# Side-chain replacements in a nanobody against 3-dehydroquinate dehydratase

The target was 3-dehydroquinate dehydratase from *Thermococcus onnurineus*.

Target sequence: MIVGVVLAKNAQKAVEKIKSGEADLYEVRLDHFSSFDGLEELEPFAPNLIFTFRSYEEGGRREASDEERLRVYKRVLELYPAYVDVGLNSGIAERVVKEAREKRVGVVLSYHNFEETPDFWELLGVVKAMEALEPDVMKIVTMARSLGDNLRIARLYEGRENVVAFCMGSLGRLSRLISALLAPFTYASLDEEAAPGQLTVEELRRAIEVVGDGR

Starting nanobody, numbered sequentially: EVQLVESGGGLVQPGGSLRLSCAASGFTESIAVMGWFRQAPGQEREFVALIAWKTDSTDYEDSAKGRFTISRDNAKNTVYLQMNSLKPEDTGVYFCAAMELVPGSSYFFFYWGQGTQVTVSS

In silico complex, binder last:
Amino acid sequence: MIVGVVLAKNAQKAVEKIKSGEADLYEVRLDHFSSFDGLEELEPFAPNLIFTFRSYEEGGRREASDEERLRVYKRVLELYPAYVDVGLNSGIAERVVKEAREKRVGVVLSYHNFEETPDFWELLGVVKAMEALEPDVMKIVTMARSLGDNLRIARLYEGRENVVAFCMGSLGRLSRLISALLAPFTYASLDEEAAPGQLTVEELRRAIEVVGDGR
Amino acid sequence: EVQLVESGGGLVQPGGSLRLSCAASGFTESIAVMGWFRQAPGQEREFVALIAWKTDSTDYEDSAKGRFTISRDNAKNTVYLQMNSLKPEDTGVYFCAAMELVPGSSYFFFYWGQGTQVTVSS
């Protein structure tokens, strides 16, 4: 399954992108919203949505207090989305996981390293720290500094079915393709102008077809 | 301040056993993982085993699997490494480590012990 990343300024614009999109799921980046008015407009799509209020420290678009982020998470949880995504190191991570579990909403725990791809044992430590919160999916994203980093992060798939792991940057594209084959879902751009290292939904589907996941 | 103190190293013959201990003080709820690493002379420090502090989930480097067992005692904030069927290539300084989640950050902070010498030779 492919998650199309929705970067929109409000719920109305997010709906437009979802309606015209070709992804299987959609991640709504709430940190890109300038207003949270009309969140309920997303309700008809909620079974196919991942809501993420990315913290500023994890590369989010806007500064927001833990209490503000938690309030928004509580609002979107009332829509019963497929998942919510919260950072492992976020001050609200345990609260969001608990609220989502009570509503039987899936939890993606996420970790981002914008500097490098750590040694495998460090990545394994991140996984173990995530497992303490019993997430449904563990998302691990690092920066590729060499092509070998694609192989290092891909080791996380050994013995794990609930991991989505890949590298950012142009050197990380191989790991994004690996994630499309081995992860329960992975992420792609909805826009025709993908950032360096990102694949569009269309590009990722084509790459999967070429490789053939059963061939 | 988290402090890690290893003990239990020593000289042992091939095929023998040792039990290493790592006592932690200054421990916080933020410590997510503890582990053991080793360093042979002239080599880089390498991973041996780790244990998740809250779940007891473990992982091992391939050469340690089936011979080494990591465990912990939460009441004493202590991590153990039971090493069986020791081989000369297991010789090195064994370090305890702790991995702390840094709230509001993309980073983990690592604490290292001073190390304990393990020598496997006839």

All structures and outcomes here were computed, and no affinity was measured.

## Val102 to Lys and Gly104 to Tyr

In the nanobody's CDR3, Val102 grazed target Asn89, and Gly104 formed a backbone-to-backbone hydrogen bond with it. With Lys102 and Tyr104, the mutant scored below its parent, the starting design.

Tyr104 kept that bond and added one to target Asp66, but binder Phe110 and Trp112 lost contact with target Trp121. The lost aromatic packing may have outweighed the gain.

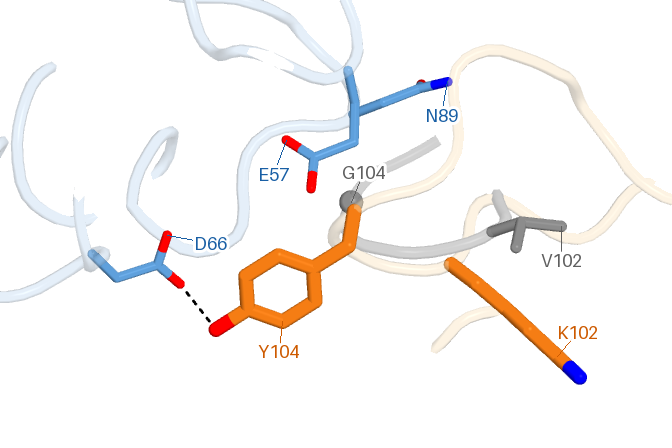
Gly104 to Tyr and Val102 to Lys, with old side chains gray, new ones orange, and target Glu57, Asp66 and Asn89 blue. Only one of the repeated predictions is pictured each time, with dashes for its possible hydrogen bonds; the description keeps to bonds found in a majority of the models.

## Gly104 to Tyr

Gly104, the backbone partner of target Asn89, was next replaced alone. The mutant scored level with the parent, which was retained.

The tyrosine lay against target Glu57, Ser90 and Gly91 and hydrogen-bonded to Asp66 and the Gly91 backbone, gains perhaps offset by packing lost elsewhere. The comparison implicated Lys102 in the preceding decline.

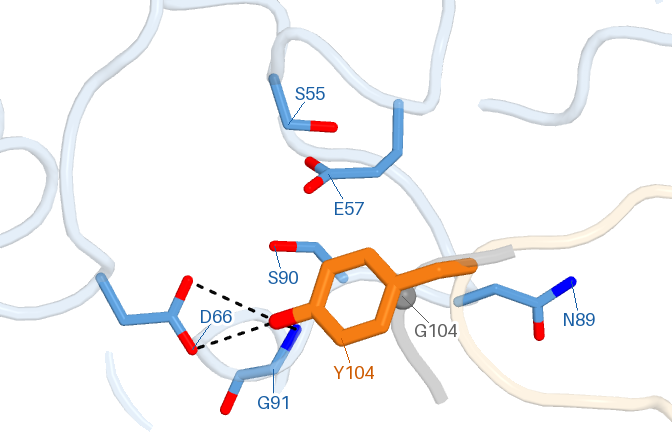
Gly104 to Tyr, with target Glu57, Asp66, Asn89, Ser90 and Gly91.

## Phe110 to Met

Phe110 in CDR3, which rested on target Trp121 and Glu122, became methionine. Predicted binding was essentially unchanged, and the parent stayed.

Met110 still reached Trp121, though not Glu122, suggesting that a flexible hydrophobic chain could stand in for the ring.

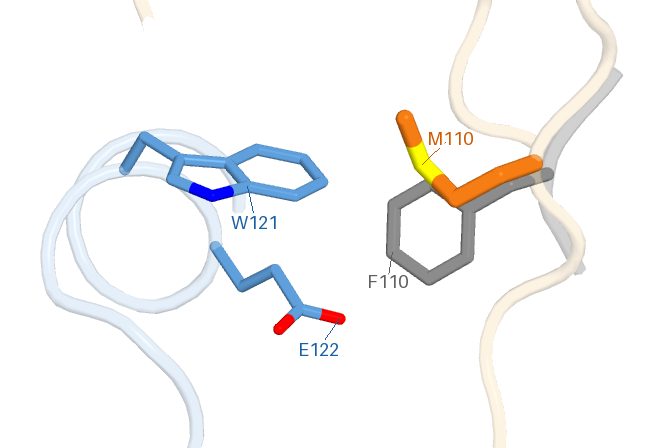
Phe110 to Met, with target Trp121 and Glu122.

## Tyr107 to Gly, Phe108 to Pro and Phe110 to His

Three CDR3 aromatics were replaced together. Tyr107 had contacted target Asn89 and Glu115; Phe108, target Leu88, Tyr111 and Val126; and Phe110, target Trp121 and Glu122. The mutant roughly matched the parent in silico and was not adopted.

Gly107 made no lasting contact and Pro108 only marginal ones, while His110 kept both neighbors and hydrogen-bonded to Glu122. That bond may have compensated, although the contacts did not fully explain such tolerance.

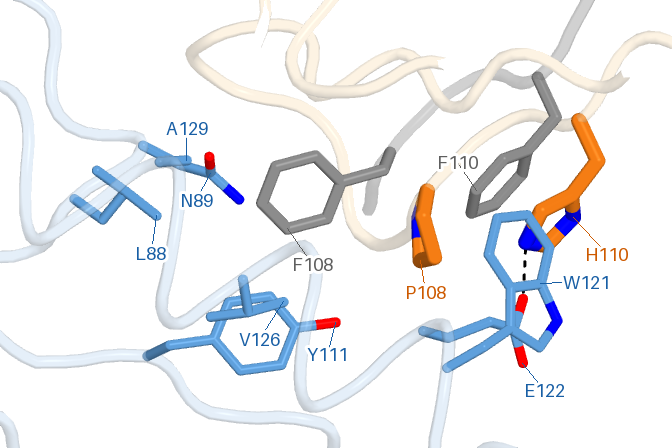
Phe108 to Pro and Phe110 to His, with target Leu88, Tyr111, Trp121, Glu122 and Val126.

## Asp59 to Trp

Tryptophan replaced CDR2 Asp59, which touched target Leu124 and formed salt bridges with Lys128 and Arg160. The mutant was a far poorer predicted binder and was discarded.

No reliable complex could be modelled. A bulky, neutral indole cannot balance two positive charges, and it probably crowded the site as well.

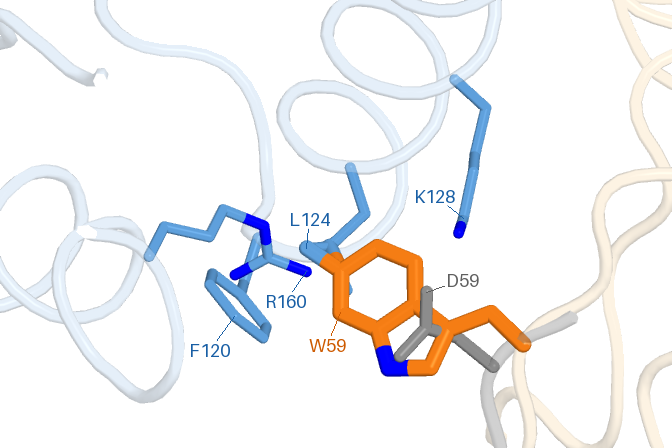
Asp59 to Trp, with target Leu124, Lys128 and Arg160.

## Pro103 to Leu and Ser106 to Pro

In CDR3, Pro103 brushed target Asn89, and Ser106 hydrogen-bonded to the backbone of target Glu57. Carrying Leu103 and Pro106, the mutant outperformed the parent in silico and took its place.

Leu103 packed against Asn89, whereas Pro106 gave up the hydrogen bond and only skimmed target Glu57, Tyr111 and His112. Relocating the proline may have favored a better-fitting loop shape, but neither replacement was tested alone.

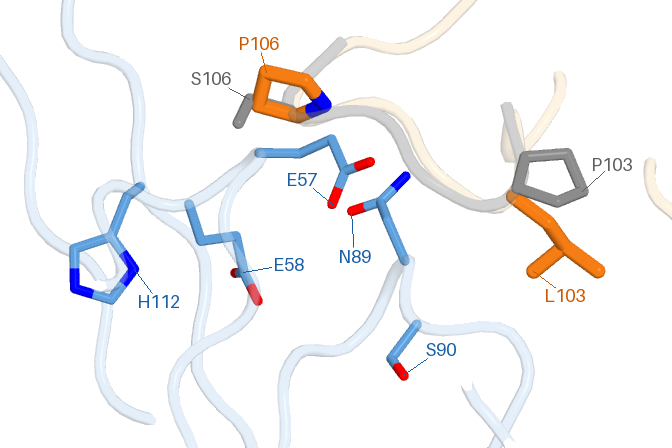
Ser106 to Pro and Pro103 to Leu, with target Glu57, Asn89 and His112.

## Asp59 to Trp and Met99 to Thr

Tryptophan again replaced the salt-bridging Asp59, while threonine replaced CDR3 Met99, which lay on target Gly125 and Val126. This mutant scored far below the parent.

Its placement on the target was uncertain. Losing the aspartate was probably enough to cause the decline, leaving the effect of Thr99 unknown.

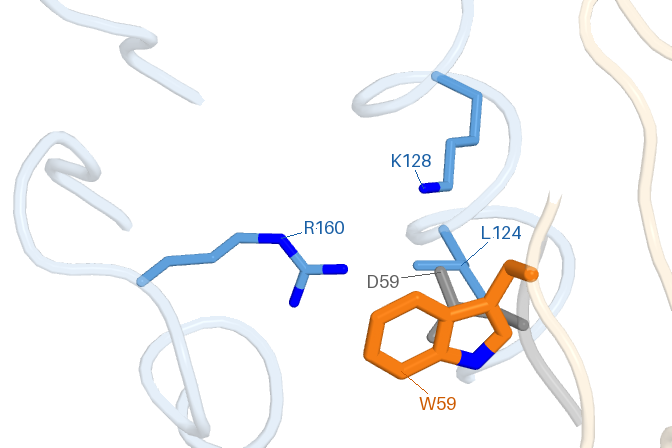
Asp59 to Trp, beside target Leu124, Lys128 and Arg160.

## Met99 to Arg and Gly104 to Tyr

Met99, on the target helix at Gly125 and Val126, became arginine, and Gly104, bonded to target Asn89, became tyrosine. The pair was expected to reduce affinity sharply and was dropped.

The model gave no trustworthy binding geometry. Since Tyr104 had been tolerated earlier, the likelier cause was arginine's charge against a nonpolar patch.

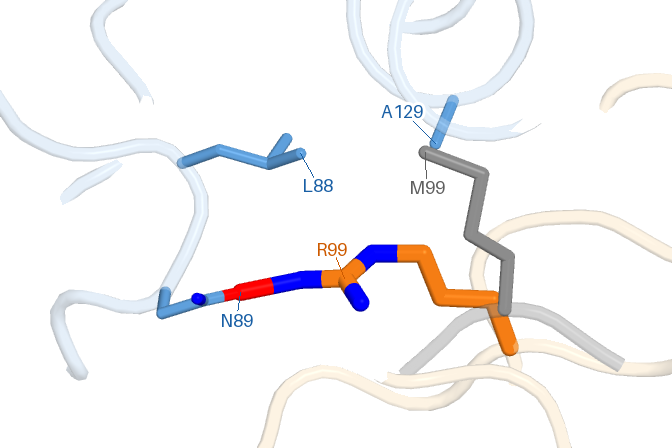
Met99 to Arg, with the old binder superimposed on the new pose near target Leu88, Asn89 and Ala129.

## Lys54 to Gly and Leu103 to Pro

CDR2 Lys54, which contacted target Ala132, became glycine, and Leu103, against target Asn89, reverted to proline. By the score, the mutant was greatly inferior to the parent.

Gly54 had no stable partner, Pro103 scarcely reached Asn89, and binder Val102 lost a backbone hydrogen bond to Asn89. Loosening two loops at once may explain the large decline, since Pro103 had been workable in the starting design.

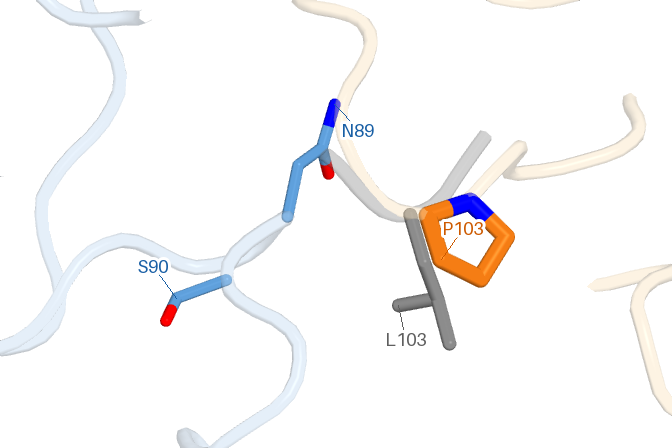
Leu103 to Pro, with target Asn89 and Ser90.

## Ala52 to Tyr and Gly104 to Arg

Tyrosine replaced CDR2 Ala52, which sat against target Lys128, and arginine replaced Gly104, the partner of target Asn89. The mutant badly underperformed the parent in silico.

No dependable contacts could be assigned. A large ring may have crowded Lys128, although Arg104 could also have been responsible.

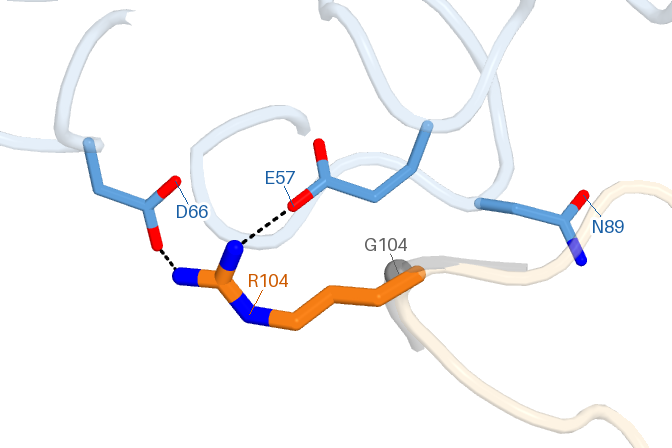
Gly104 to Arg, with target Glu57, Asp66 and Asn89.

## Leu50 to Gln, Ala52 to Asp and Ser105 to Gln

Before these three replacements, Leu50 and Ala52 in CDR2 touched target Leu124 and Lys128, respectively, and Ser105 in CDR3 made a backbone hydrogen bond to target Asn89. The result was a much poorer predicted binder, so the parent remained.

No convincing complex emerged. Polar groups at two formerly nonpolar CDR2 contacts may have spoiled the packing, but the three effects could not be separated.

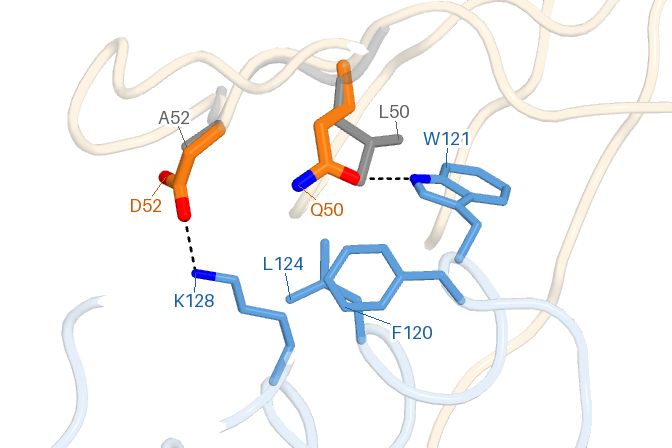
Leu50 to Gln and Ala52 to Asp, with the old binder superimposed on the new pose near target Trp121, Leu124 and Lys128.

## Ser30 to Asn, Thr55 to Pro and Gly104 to Tyr

One residue changed in each CDR. Ser30 had no persistent target contact, Thr55 touched target Ala132, and Gly104 bonded to target Asn89. The mutant scored slightly above the parent and succeeded it.

Asn30 stayed unengaged, while Pro55 reached both Glu131 and Ala132 on the target. Tyr104 kept the backbone bond, packed against target Ser55, Glu57 and Ser90, and hydrogen-bonded to Asp66 and Gly91. Because tyrosine alone had been neutral, the small gain may have depended on its companions or the altered CDR3.

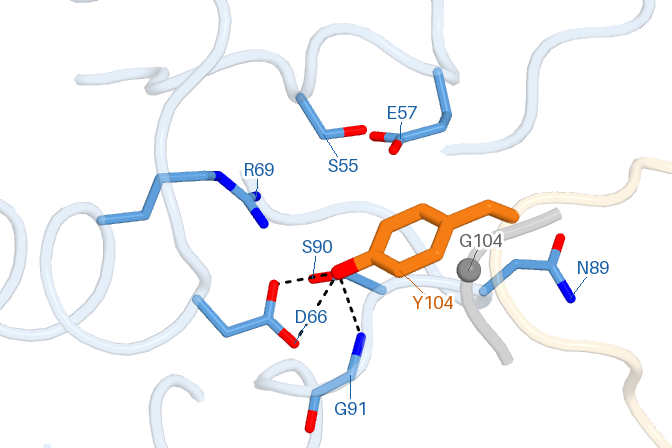
Gly104 to Tyr, with target Ser55, Glu57, Asp66, Arg69 and Asn89 through Gly91.

## Pro55 to Thr, Val102 to Ile and Phe109 to Asp

Pro55, on target Glu131 and Ala132, reverted to threonine. In CDR3, isoleucine replaced Val102, which grazed target Asn89, and aspartate replaced Phe109, which had no regular partner. The mutant was slightly inferior by the score and was set aside.

Thr55 reached only Ala132, and the other two replacements added no contacts. Losing the packing on Glu131 was a plausible but unproven cause.

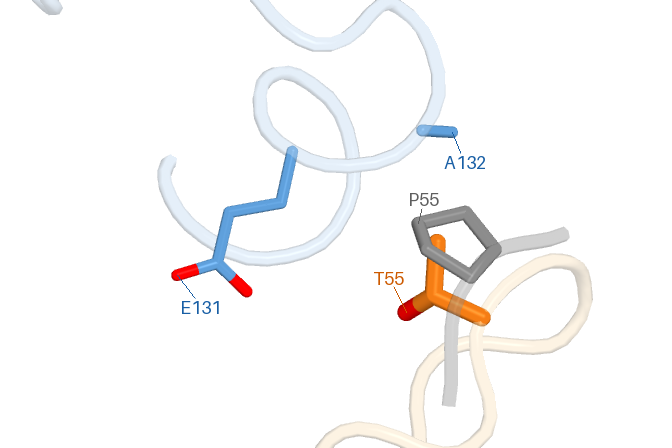
Pro55 to Thr, with target Glu131 and Ala132.

## Ala52 to Gly

Replacing Ala52 with glycine removed a methyl group from the contact with target Lys128. The change was expected to enhance affinity and was kept.

Gly52 hardly met Lys128, and binder Pro55 left target Ala132, but binder Lys54 gained a salt bridge with target Glu134. The extra room or backbone freedom probably let CDR2 settle differently.

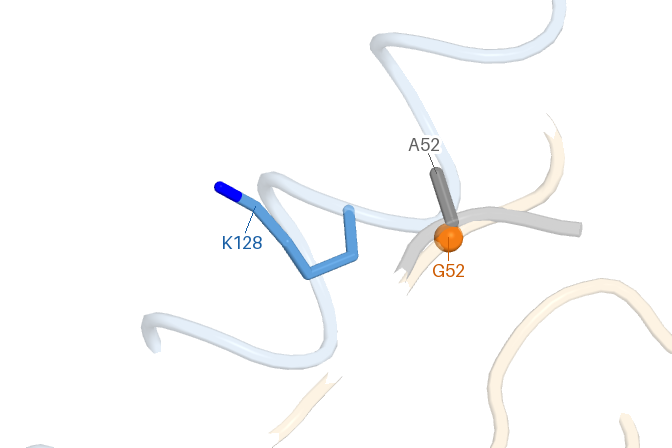
Ala52 to Gly, with target Lys128.

## The final design

The Gly52 mutant was the best overall and a far better predicted binder than the start, with a confidently modelled interface. It also carried Asn30, Pro55, Leu103, Tyr104 and Pro106.

Final sequence: EVQLVESGGGLVQPGGSLRLSCAASGFTENIAVMGWFRQAPGQEREFVALIGWKPDSTDYEDSAKGRFTISRDNAKNTVYLQMNSLKPEDTGVYFCAAMELVLYSPYFFFYWGQGTQVTVSS

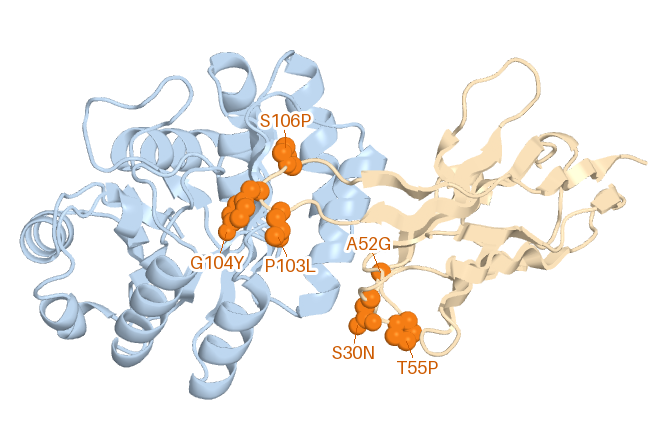
The final complex, with the target pale blue, the binder pale orange, and side chains that differ from the start as orange spheres.

Along the target helix, the predictions favored hydrophobic cover for Trp121 and Leu124, supplied by binder Phe37, Phe47, Leu50 and Phe110, although position 110 also accepted methionine. They favored charge pairing too, with binder Asp59 meeting target Lys128 and Arg160, and binder Lys54 meeting target Glu134. Glycine was preferred at binder position 52.

In CDR3, the favored arrangement held target Asn89 through backbone hydrogen bonds from positions 104 and 105. Tyr104 bonded to target Asp66 and Arg69, and Tyr107 to target Asn113 and Glu116. Binder Leu101, Leu103, Pro106 and Phe108 supplied nonpolar packing, though the rings at 107 and 108 had been dispensable in one combination.

The predictions most directly disfavored trading the binder's Asp59 for tryptophan. Less certainly, combined replacements argued against positive charge at 99, 102 or 104, bulk or charge at 52, a polar residue at 50, and removing Lys54 together with Leu103.